The target is the small subunit of nitrite reductase (NADH): MTLAPETLAPETSAPESPAPGTTGLKVRLRLTDDWFTACDLGALLPGRGVAALLPDGGQVALFRDRDGGLYAIDNRDPFTGAAVLSRGLTGTHRGRPFVASPLLKQRFDLTTGECLDDEEMRVETYQVQAVRAVRAL

The starting binder is an antibody Fv: VH: QVQLVQSGAEVKKPGASVKVSCKAFGYGATKGSIHWVRQAPGQGLEWVGWIYFKLAYARYAQKFQGRVTMTRDTSISTAYMELSRLRSDDTAVYYCARPKRTPNFYFDSWGQGTMVTVSS VL: DIQMTQSPSSVSASVGDRVTIACQASQYRRGKANWYQQRPGKAPQLLIYATDNLQSGVPSRFSGSGSGTDFTLTINSLQPEDFATYYCQQDYNNLLTFGGGTKLEIK

Modelled complex:
């Protein structure tokens, strides 16, 4: 069990009831060689990020929006090196979904990884999808 | 596109500090970041760290933590690298360079280099 | 903490030869590699960025390839101006590392 967020701190999953319409679905990421199953889809509440540990020791920040969009980015804030982006506040700017780092408030586009506040900076993004669990096809 | 011009050569004694400047010219000169890379005589390239102009945030290679400080003055589009407690193996050419994009920093603009010699 | 191991450290070759230079990252993380040429007394110049993209103005005899932790710079049909030192470079979490360099000398 990952540590459950009790208050409004959604850093690790463990919500007791999954979001509606998510039963039996898993979130997986495309890594170079294969897919990696990161969490249950029900653990991703709209507007709340979840951190997941990758096999190589890296961390990914996962997000779901209210329309069912899924996003996966590197959890490390490239300005500070701290793995905190899953704790950031999400929003939309001119149609671009973003997360703002909790440390410096720099905003990263969840689709492209680009920093909205500095074109030189970006974070890695991952292909992400929801799939049926168990003997998942 | 951006031109980088560095301060002149320095000769220092062990234990001293040196501060090298890097002035950026051209469109976007005060945006983004400046990286510092050094090269000891006959040796390879070694990344020292970088500074982000807008917020003056800097990150350093672990080898230089505690001895290097990077600063900038946006009014004159200039970045600085100061290395303290110099020793003879700090003798090197110090380059500034501007990256183009993340997540993969690649340097398409380099300063001319500043020779820093540390000798008694 | 990515280390880049570059080989060979030097190579002797003739004009017209094909040369390959290898660079290996100590850890995989969907990385790309960049390649630089450095002539004596000059600052490095970018040749290849993001593994296989040729920088503007670089001759097409230069090419890059690689995936995972293994990256290669290839120079087809060496020209006299290609005798220089070559460096690979990668970043991880916006911390950067260069390979040790490969000196390409005329035979």
């Amino acid at each position: 069990m990952t540590l459950a967020p009790e208050t409004l701190a959604p850093e690790t999953s463990a919500p007791e009831s999954p979001a509606p319409g998510t039963t039996g679905l898993k979130v997986r990421l495309r890594l170079t060689d294969d897919w990696f199953t990161a969490c249950d889809l029900g653990a991703l509440l709209p507007g709340r990020g979840v951190a997941a540990l990758l096999p190589d020791g890296g961390q990914v920040a996962l997000f779901r929006d209210r329309d069912g969009g899924l996003y996966a980015i590197d959890n490390r804030d490239p300005f500070t090196g701290a793995a905190v982006l899953s704790r950031g506040l999400t929003g939309t700017h001119r149609g671009r979904p973003f997360v703002a780092s909790p440390l410096l408030k720099q905003r990263f586009d969840l689709t492209t990884g680009e920093c909205l506040d500095d074109e030189e900076m970006r974070v890695e993004t991952y292909q992400v999808q929801a799939v049926r669990a168990v003997r998942a096809l | 596109q951006v031109q980088l011009v560095q301060s002149g050569a320095e000769v220092k004694k062990p234990g001293a500090s040196v501060k090298v400047s890097c002035k950026a010219f051209g469109y976007g000169a005060t945006k983004g970041s400046i990286h510092w890379v050094r090269q000891a005589p006959g040796q390879g390239l070694e990344w020292v760290g970088w500074i982000y102009f807008k917020l003056a945030y800097a990150r350093y290679a672990q080898k230089f933590q505690g001895r290097v400080t990077m600063t900038r003055d946006t009014s004159i589009s200039t970045a600085y690298m100061e290395l303290s407690r110099l020793r003879s193996d700090d003798t090197a050419v110090y380059y500034c360079a501007r990256p183009k994009r993340t997540p993969n920093f690649y340097f398409d603009s380099w300063g001319q280099g500043t020779m820093v010699t540390v000798s008694s | 903490d990515i280390q880049m191991t570059q080989s060979p450290s030097s190579v002797s070759a003739s004009v017209g030869d094909r040369v390959t230079i290898a660079c290996q990252a100590s850890q995989y993380r969907r990385g790309k590699a960049n390649w630089y040429q450095q002539r004596p007394g000059k600052a490095p110049q970018l040749l290849i960025y993001a593994t296989d993209n040729l920088q503007s103005g670089v001759p097409s005899r230069f090419s890059g390839s690689g995936s995972g932790t293994d990256f290669t710079l290839t120079i087809n049909s060496l020209q006299p101006e290609d005798f220089a030192t070559y460096y690979c470079q990668q970043d991880y979490n916006n911390l950067l590392t260069f390979g040790g360099g490969t000196k390409l000398e005329i035979k």

Residues of the binder's heavy and light chains are marked HC and LC, and unmarked residues belong to the target. Numbering runs sequentially along each chain and follows no antibody scheme. All structures and outcomes described here come from computation, not from measurement.

The site consists largely of loops. An acidic stretch, D118 to E120, leads into M121 and R122, while a second loop presents R76, P78, F79 and T80. In the starting model, HC S33, HC R98 and HC T102 make polar contacts with E120, and HC W50 and HC F105 rest against M121. HC Y52 and HC Y57 meet F79, the former also hydrogen bonding to D118. The light chain reaches R76 and P78 through CDR-L3, and T32 and E124 to Y126 through CDR-L1. Each design is compared with the template, meaning the best design up to that point.

The first design changes P to G at position 103 of the HC, and with this substitution predicted binding appears diminished. In the template, the proline sits in CDR-H3 against R122. The variant yields no reliable pose, so its contacts are unknown, but glycine removes the packing surface of the ring and may make the loop too flexible. The proline is retained.

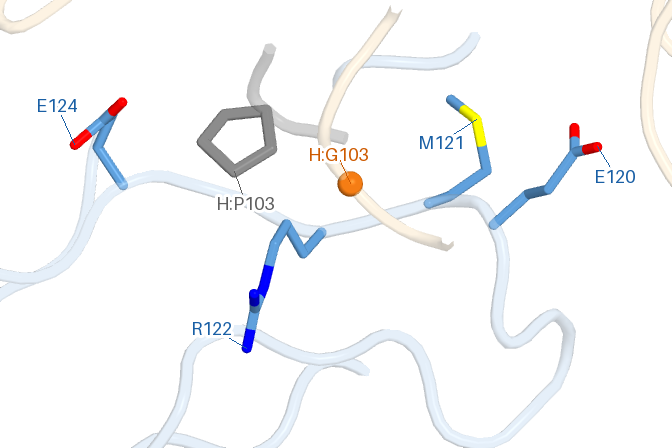
P to G at HC position 103, overlaid on the template's pose near E120, M121, R122 and E124, with the old side chain gray, the new one orange and target residues blue. The close-ups each come from a single predicted structure, whose polar contacts are dashed; the text goes by what most predictions agree on, which may be fewer bonds.

Our model estimates that S to T at position 33 of the HC boosts binding. The serine, in CDR-H1, hydrogen bonds to E120, whereas the threonine only grazes E120 and M121. Threonine keeps the hydroxyl and adds a methyl group, but the contacts do not explain the gain. This design becomes the template.

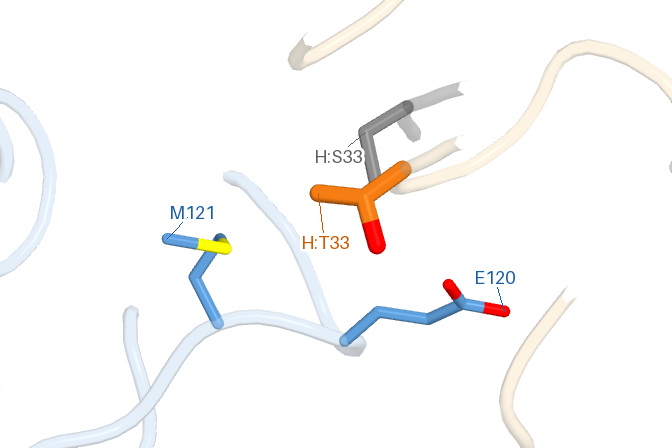
S to T at HC position 33, beside E120 and M121.

The variant combining G to K at HC position 32, Y to H at HC position 52 and T to D at LC position 51 shows essentially unchanged predicted binding. Where HC G32 only brushes D118 and E120, the lysine forms a salt bridge with E119 and lies against E120. In CDR-H2, HC H52 preserves the contact with F79 and the hydrogen bond to D118, but no longer packs against the aspartate. Neither residue at LC position 51 engages the target consistently. Elsewhere, HC L55 gains contact with F79 and LC R30 loses its packing with Y126. Gains and losses may cancel, and the template stands.

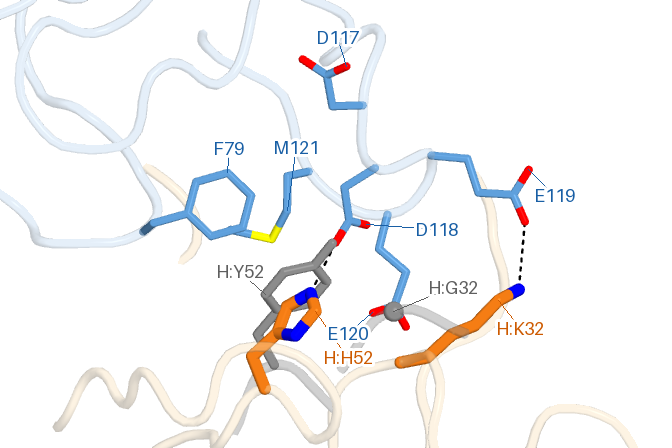
Y to H at HC position 52 and G to K at HC position 32, with F79 and the stretch from D117 to M121.

In the presence of G to D at HC position 28, G to K at HC position 32 and Y to D at LC position 92, modelled binding appears enhanced. HC K32 again pairs with E119, while HC D28, like the glycine it replaces, has no stable partner. In CDR-L3, a tyrosine that merely skirts G58, D74 and R76 gives way to an aspartate that forms a salt bridge with R76, despite the like charge of nearby D74. LC N93 also gains a hydrogen bond to the R76 backbone. Better charge pairing is a plausible cause, although no substitution is isolated here. All three are carried forward.

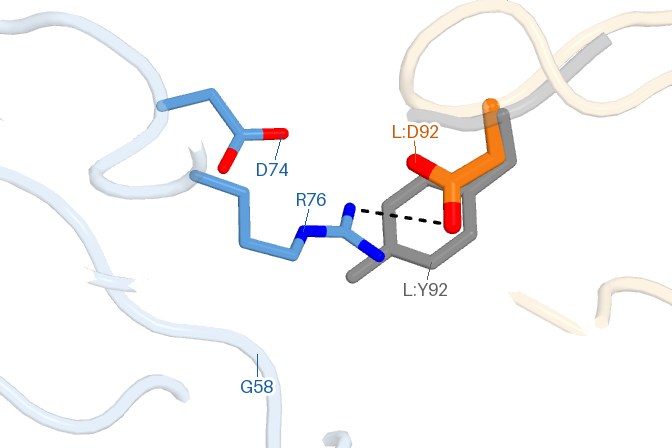
Y to D at LC position 92, with G58, D74 and R76.

The next design changes P to Q at HC position 103, R to H at LC position 29 and N to E at LC position 94, which our model estimates to diminish binding greatly. In the template, HC P103 and LC N94 both hydrogen bond to R122, LC N94 also touches M121, and LC R29 pairs with D56. No dependable pose emerges for the variant. Several interactions are put at risk together, so the loss cannot be assigned to one, and the design is set aside.

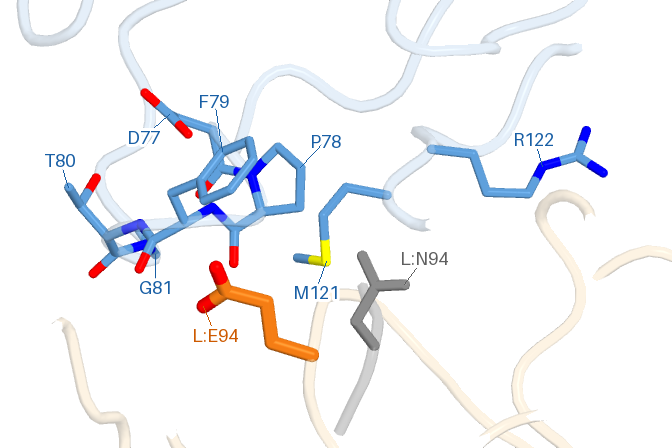
N to E at LC position 94, overlaid on the template's pose near P78, F79, M121 and R122.

The variant with only N to T at position 94 of the LC shows much poorer predicted binding. It cannot be placed on the target with confidence. Threonine is close to asparagine in size but branches next to the backbone, a shape that may fit badly where LC N94 meets M121 and R122. The asparagine stays.

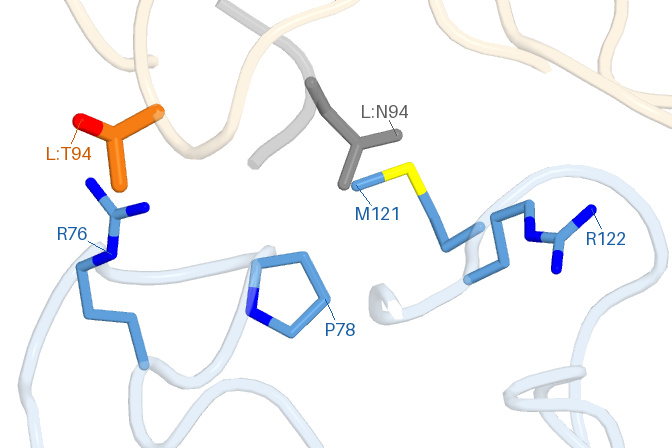
N to T at LC position 94, overlaid on the template's pose beside R76, P78, M121 and R122.

With D to Q at position 92 of the LC, computed binding appears sharply diminished. The aspartate's salt bridge with R76 disappears, and the glutamine finds no lasting contact. The pairing of LC R29 with D56 and the hydrogen bond from LC N93 to R76 are lost too, and a new salt bridge between HC K54 and D118 does not compensate. This suggests that LC D92, which is kept, helps position the surrounding light chain and is worth any repulsion from D74.

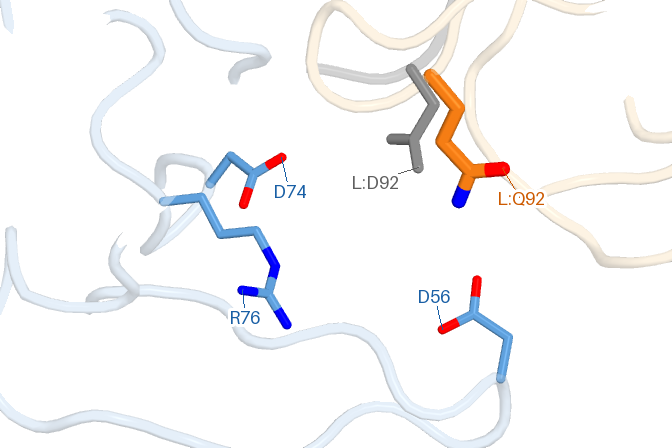
D to Q at LC position 92, with D56, D74 and R76.

Our model estimates that Y to W at HC position 52, N to D at LC position 93 and N to M at LC position 94 together reduce binding severely. The original residues contact F79 and D118, R76 and P78, and M121 and R122, respectively. Tryptophan adds bulk and lacks the tyrosine hydroxyl, and aspartate puts a second negative charge beside LC D92. Without a trustworthy pose these remain possible causes only, and the template is unchanged.

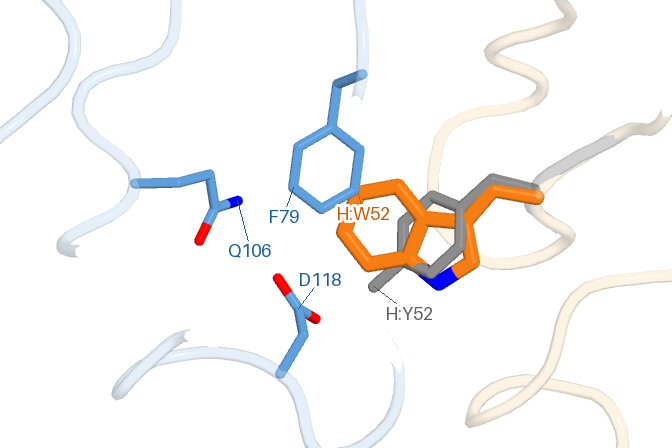
Y to W at HC position 52, overlaid on the template's pose near F79, Q106 and D118.

The HC variant carrying Y to F at position 52, R to K at position 59 and P to A at position 103 shows far poorer binding in the model. In the template, these positions hydrogen bond to D118, the P78 backbone and R122, respectively. Although the substitutions look mild, they remove a hydroxyl, a guanidinium group and a backbone constraint. The variant's pose is too uncertain to show which matters, and none is adopted.

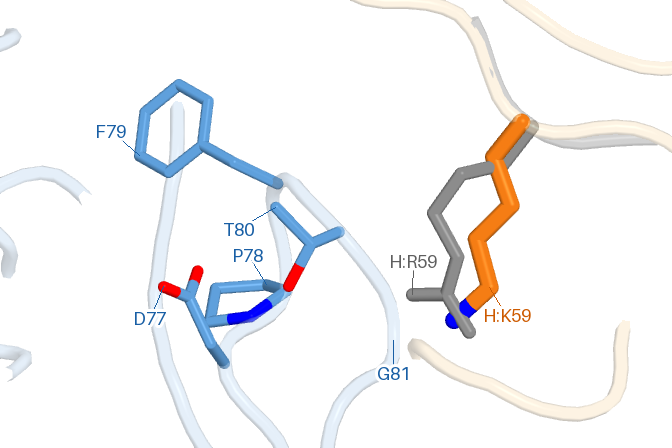
R to K at HC position 59, overlaid on the template's pose along D77 to G81.

In the presence of Y to H at HC position 52, Y to L at HC position 57 and R to V at LC position 29, predicted binding appears diminished. HC H52 holds on to D118 but not F79. HC L57 meets only F79, where the tyrosine also reaches T80 and L104. In CDR-L1, the short, neutral valine gives up the salt bridge with D56 and makes no steady contact in its place. Any of these losses could contribute, and the template remains.

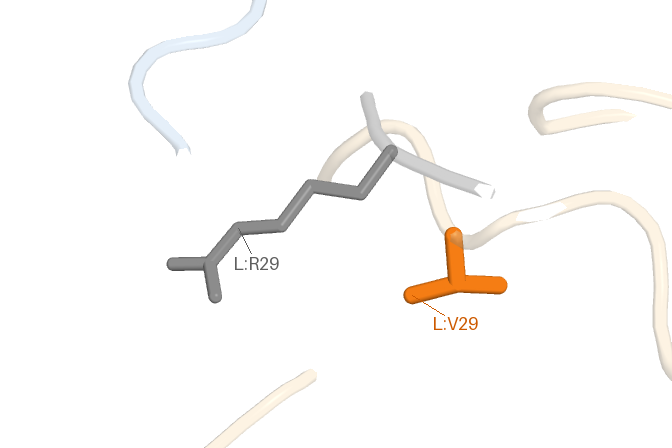
R to V at LC position 29, with the earlier binder overlaid on the new pose and no target residue near enough to draw.

Our model estimates that Y to L at position 57 of the HC, made alone, boosts binding. This CDR-H2 leucine again keeps F79 and relinquishes T80 and L104. Meanwhile, HC R101 gains a salt bridge with E114 and HC F105 settles against M121. A smaller hydrophobic side chain may be enough for F79 while letting CDR-H3 seat better. The preceding loss therefore probably involves the other two substitutions. HC L57 enters the template.

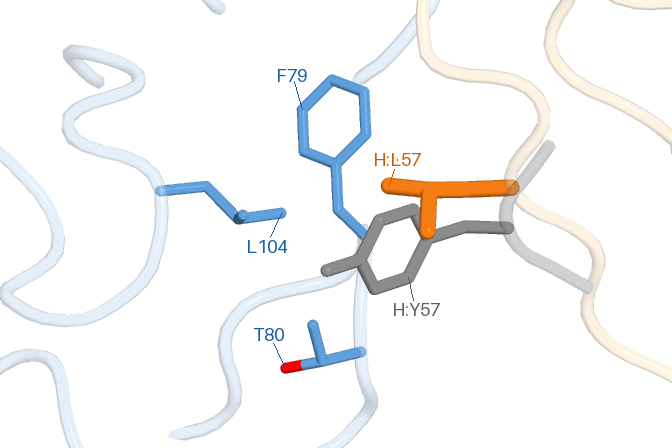
Y to L at HC position 57, with F79, T80 and L104.

The design with Y to W at HC position 52, P to A at HC position 99 and Y to R at LC position 28 shows much poorer computed binding. In the template, HC Y52 lies against F79 and D118, HC P99 grazes E120, and LC Y28 rests on T32. The variant has no reliable pose and is dropped. Both designs containing HC W52 fare badly, which hints at crowding, but each carries other substitutions.

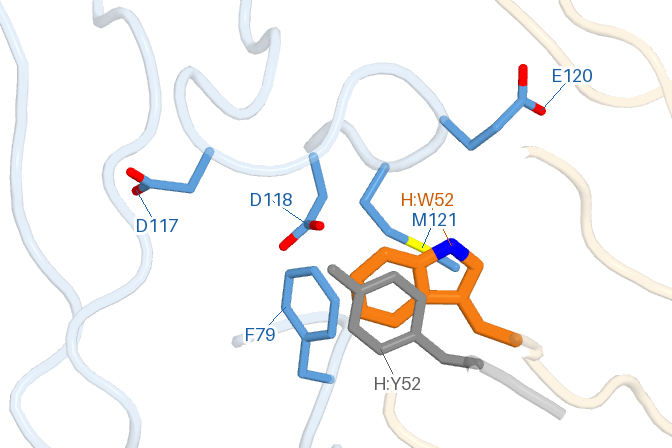
Y to W at HC position 52, with F79, D118, E120 and M121.

When the LC receives Y to K at position 28, R to L at position 30 and G to H at position 31, predicted binding appears largely unaffected. LC K28 replaces packing against T32 with a backbone hydrogen bond. LC L30 gives up T125 and Y126 for a glancing contact with T32, and LC H31 leans on T32 where the glycine only brushes E124. This part of CDR-L1 seems able to trade one set of contacts for another. The template is kept.

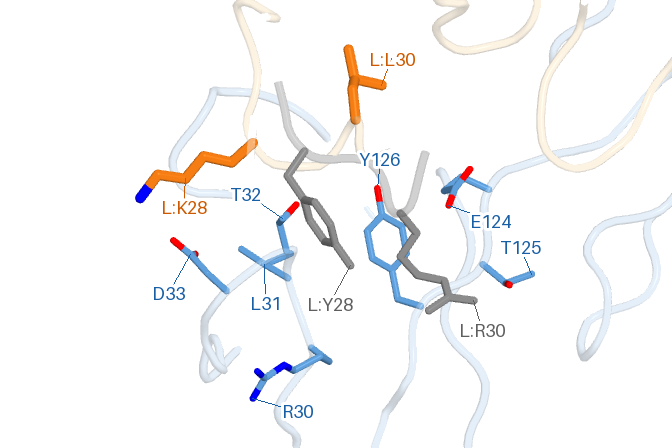
Y to K at LC position 28 and R to L at LC position 30, near target residues R30 to D33 and E124 to Y126.

Our model estimates that N to F at position 94 of the LC strongly diminishes binding. Phenylalanine retains the contact with P78 but loses M121 and the hydrogen bond to the R122 backbone. Other contacts shift: HC R59 stops packing against P78, and LC R30 replaces LC R29 as the partner of D56. The ring may be too large for this spot between the two target loops, and it is not retained.

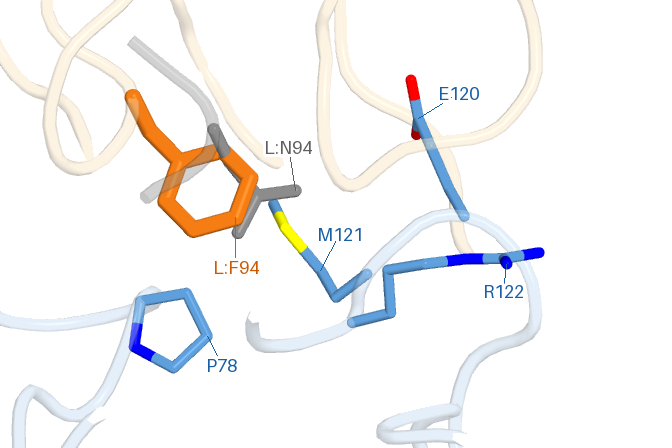
N to F at LC position 94, with P78, E120, M121 and R122.

The variant with A to V at HC position 29, Y to H at HC position 52 and N to A at LC position 94 shows better predicted binding. HC position 29 has no persistent target contact before or after. HC H52 hydrogen bonds to D118, in place of the tyrosine's packing against F79 and D118. LC A94 keeps M121 while giving up P78 and the bond to R122. That bond is thus dispensable in this combination, which suggests that size and shape better explain the earlier losses at LC position 94. The gain cannot be divided among the three substitutions, and all are carried forward.

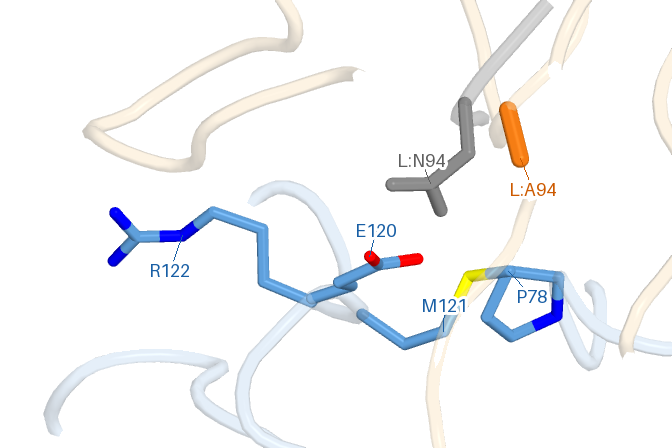
N to A at LC position 94, with P78, E120, M121 and R122.

In the presence of R to T at position 59 of the HC, modelled binding appears greatly diminished. The CDR-H2 arginine hydrogen bonds to the P78 backbone and lies along P78, F79 and T80. No credible pose is obtained with threonine, which is probably too short to do the same. The arginine is kept.

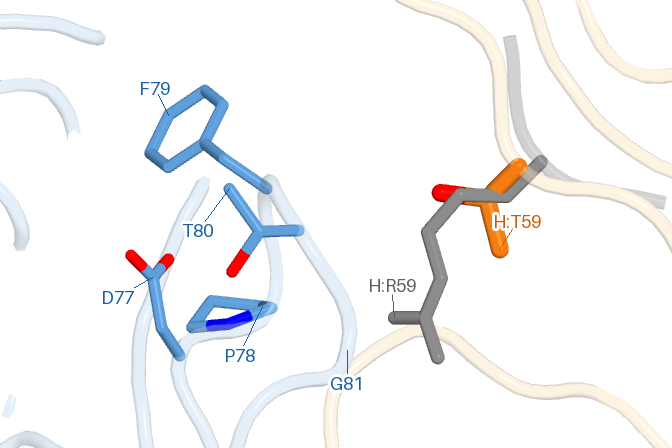
R to T at HC position 59, beside D77 to G81.

The best design overall thus carries HC D28, HC V29, HC K32, HC T33, HC H52, HC L57, LC D92 and LC A94. Its interface is modelled with confidence, and it is predicted to bind far better than the starting Fv.

Its sequence is: VH: QVQLVQSGAEVKKPGASVKVSCKAFGYDVTKKTIHWVRQAPGQGLEWVGWIHFKLALARYAQKFQGRVTMTRDTSISTAYMELSRLRSDDTAVYYCARPKRTPNFYFDSWGQGTMVTVSS VL: DIQMTQSPSSVSASVGDRVTIACQASQYRRGKANWYQQRPGKAPQLLIYATDNLQSGVPSRFSGSGSGTDFTLTINSLQPEDFATYYCQQDDNALLTFGGGTKLEIK

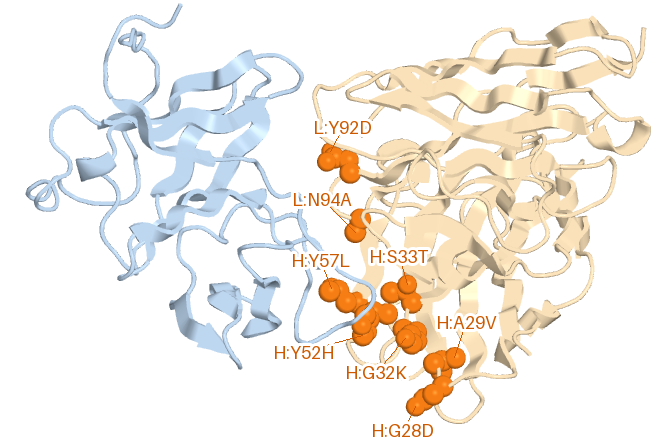
The whole final complex, with the target pale blue, the binder pale orange and the side chains that differ from the start shown as orange spheres.

Against this target, the predictions favor hydrophobic cover for F79 and M121, surrounded by complementary charges. HC W50, HC L55 and HC L57 cover F79, with leucine preferred to tyrosine at position 57, while HC W50, HC F105 and LC A94 meet M121. Single substitutions support a long arginine at HC position 59 along P78 to T80, an aspartate at LC position 92 facing R76, and a threonine at HC position 33, which hydrogen bonds to E120 in the final model. The evidence is less direct for the basic residues HC K32, HC R101 and LC R29, opposite E119, E114 and D56, and for a hydrogen bond donor to D118 at HC position 52.

The predictions disfavor threonine or phenylalanine at LC position 94, where a small side chain without branching near the backbone seems to fit best. They also argue against neutralizing LC D92, shortening HC R59, replacing HC P103 with glycine and, less certainly, placing tryptophan at HC position 52.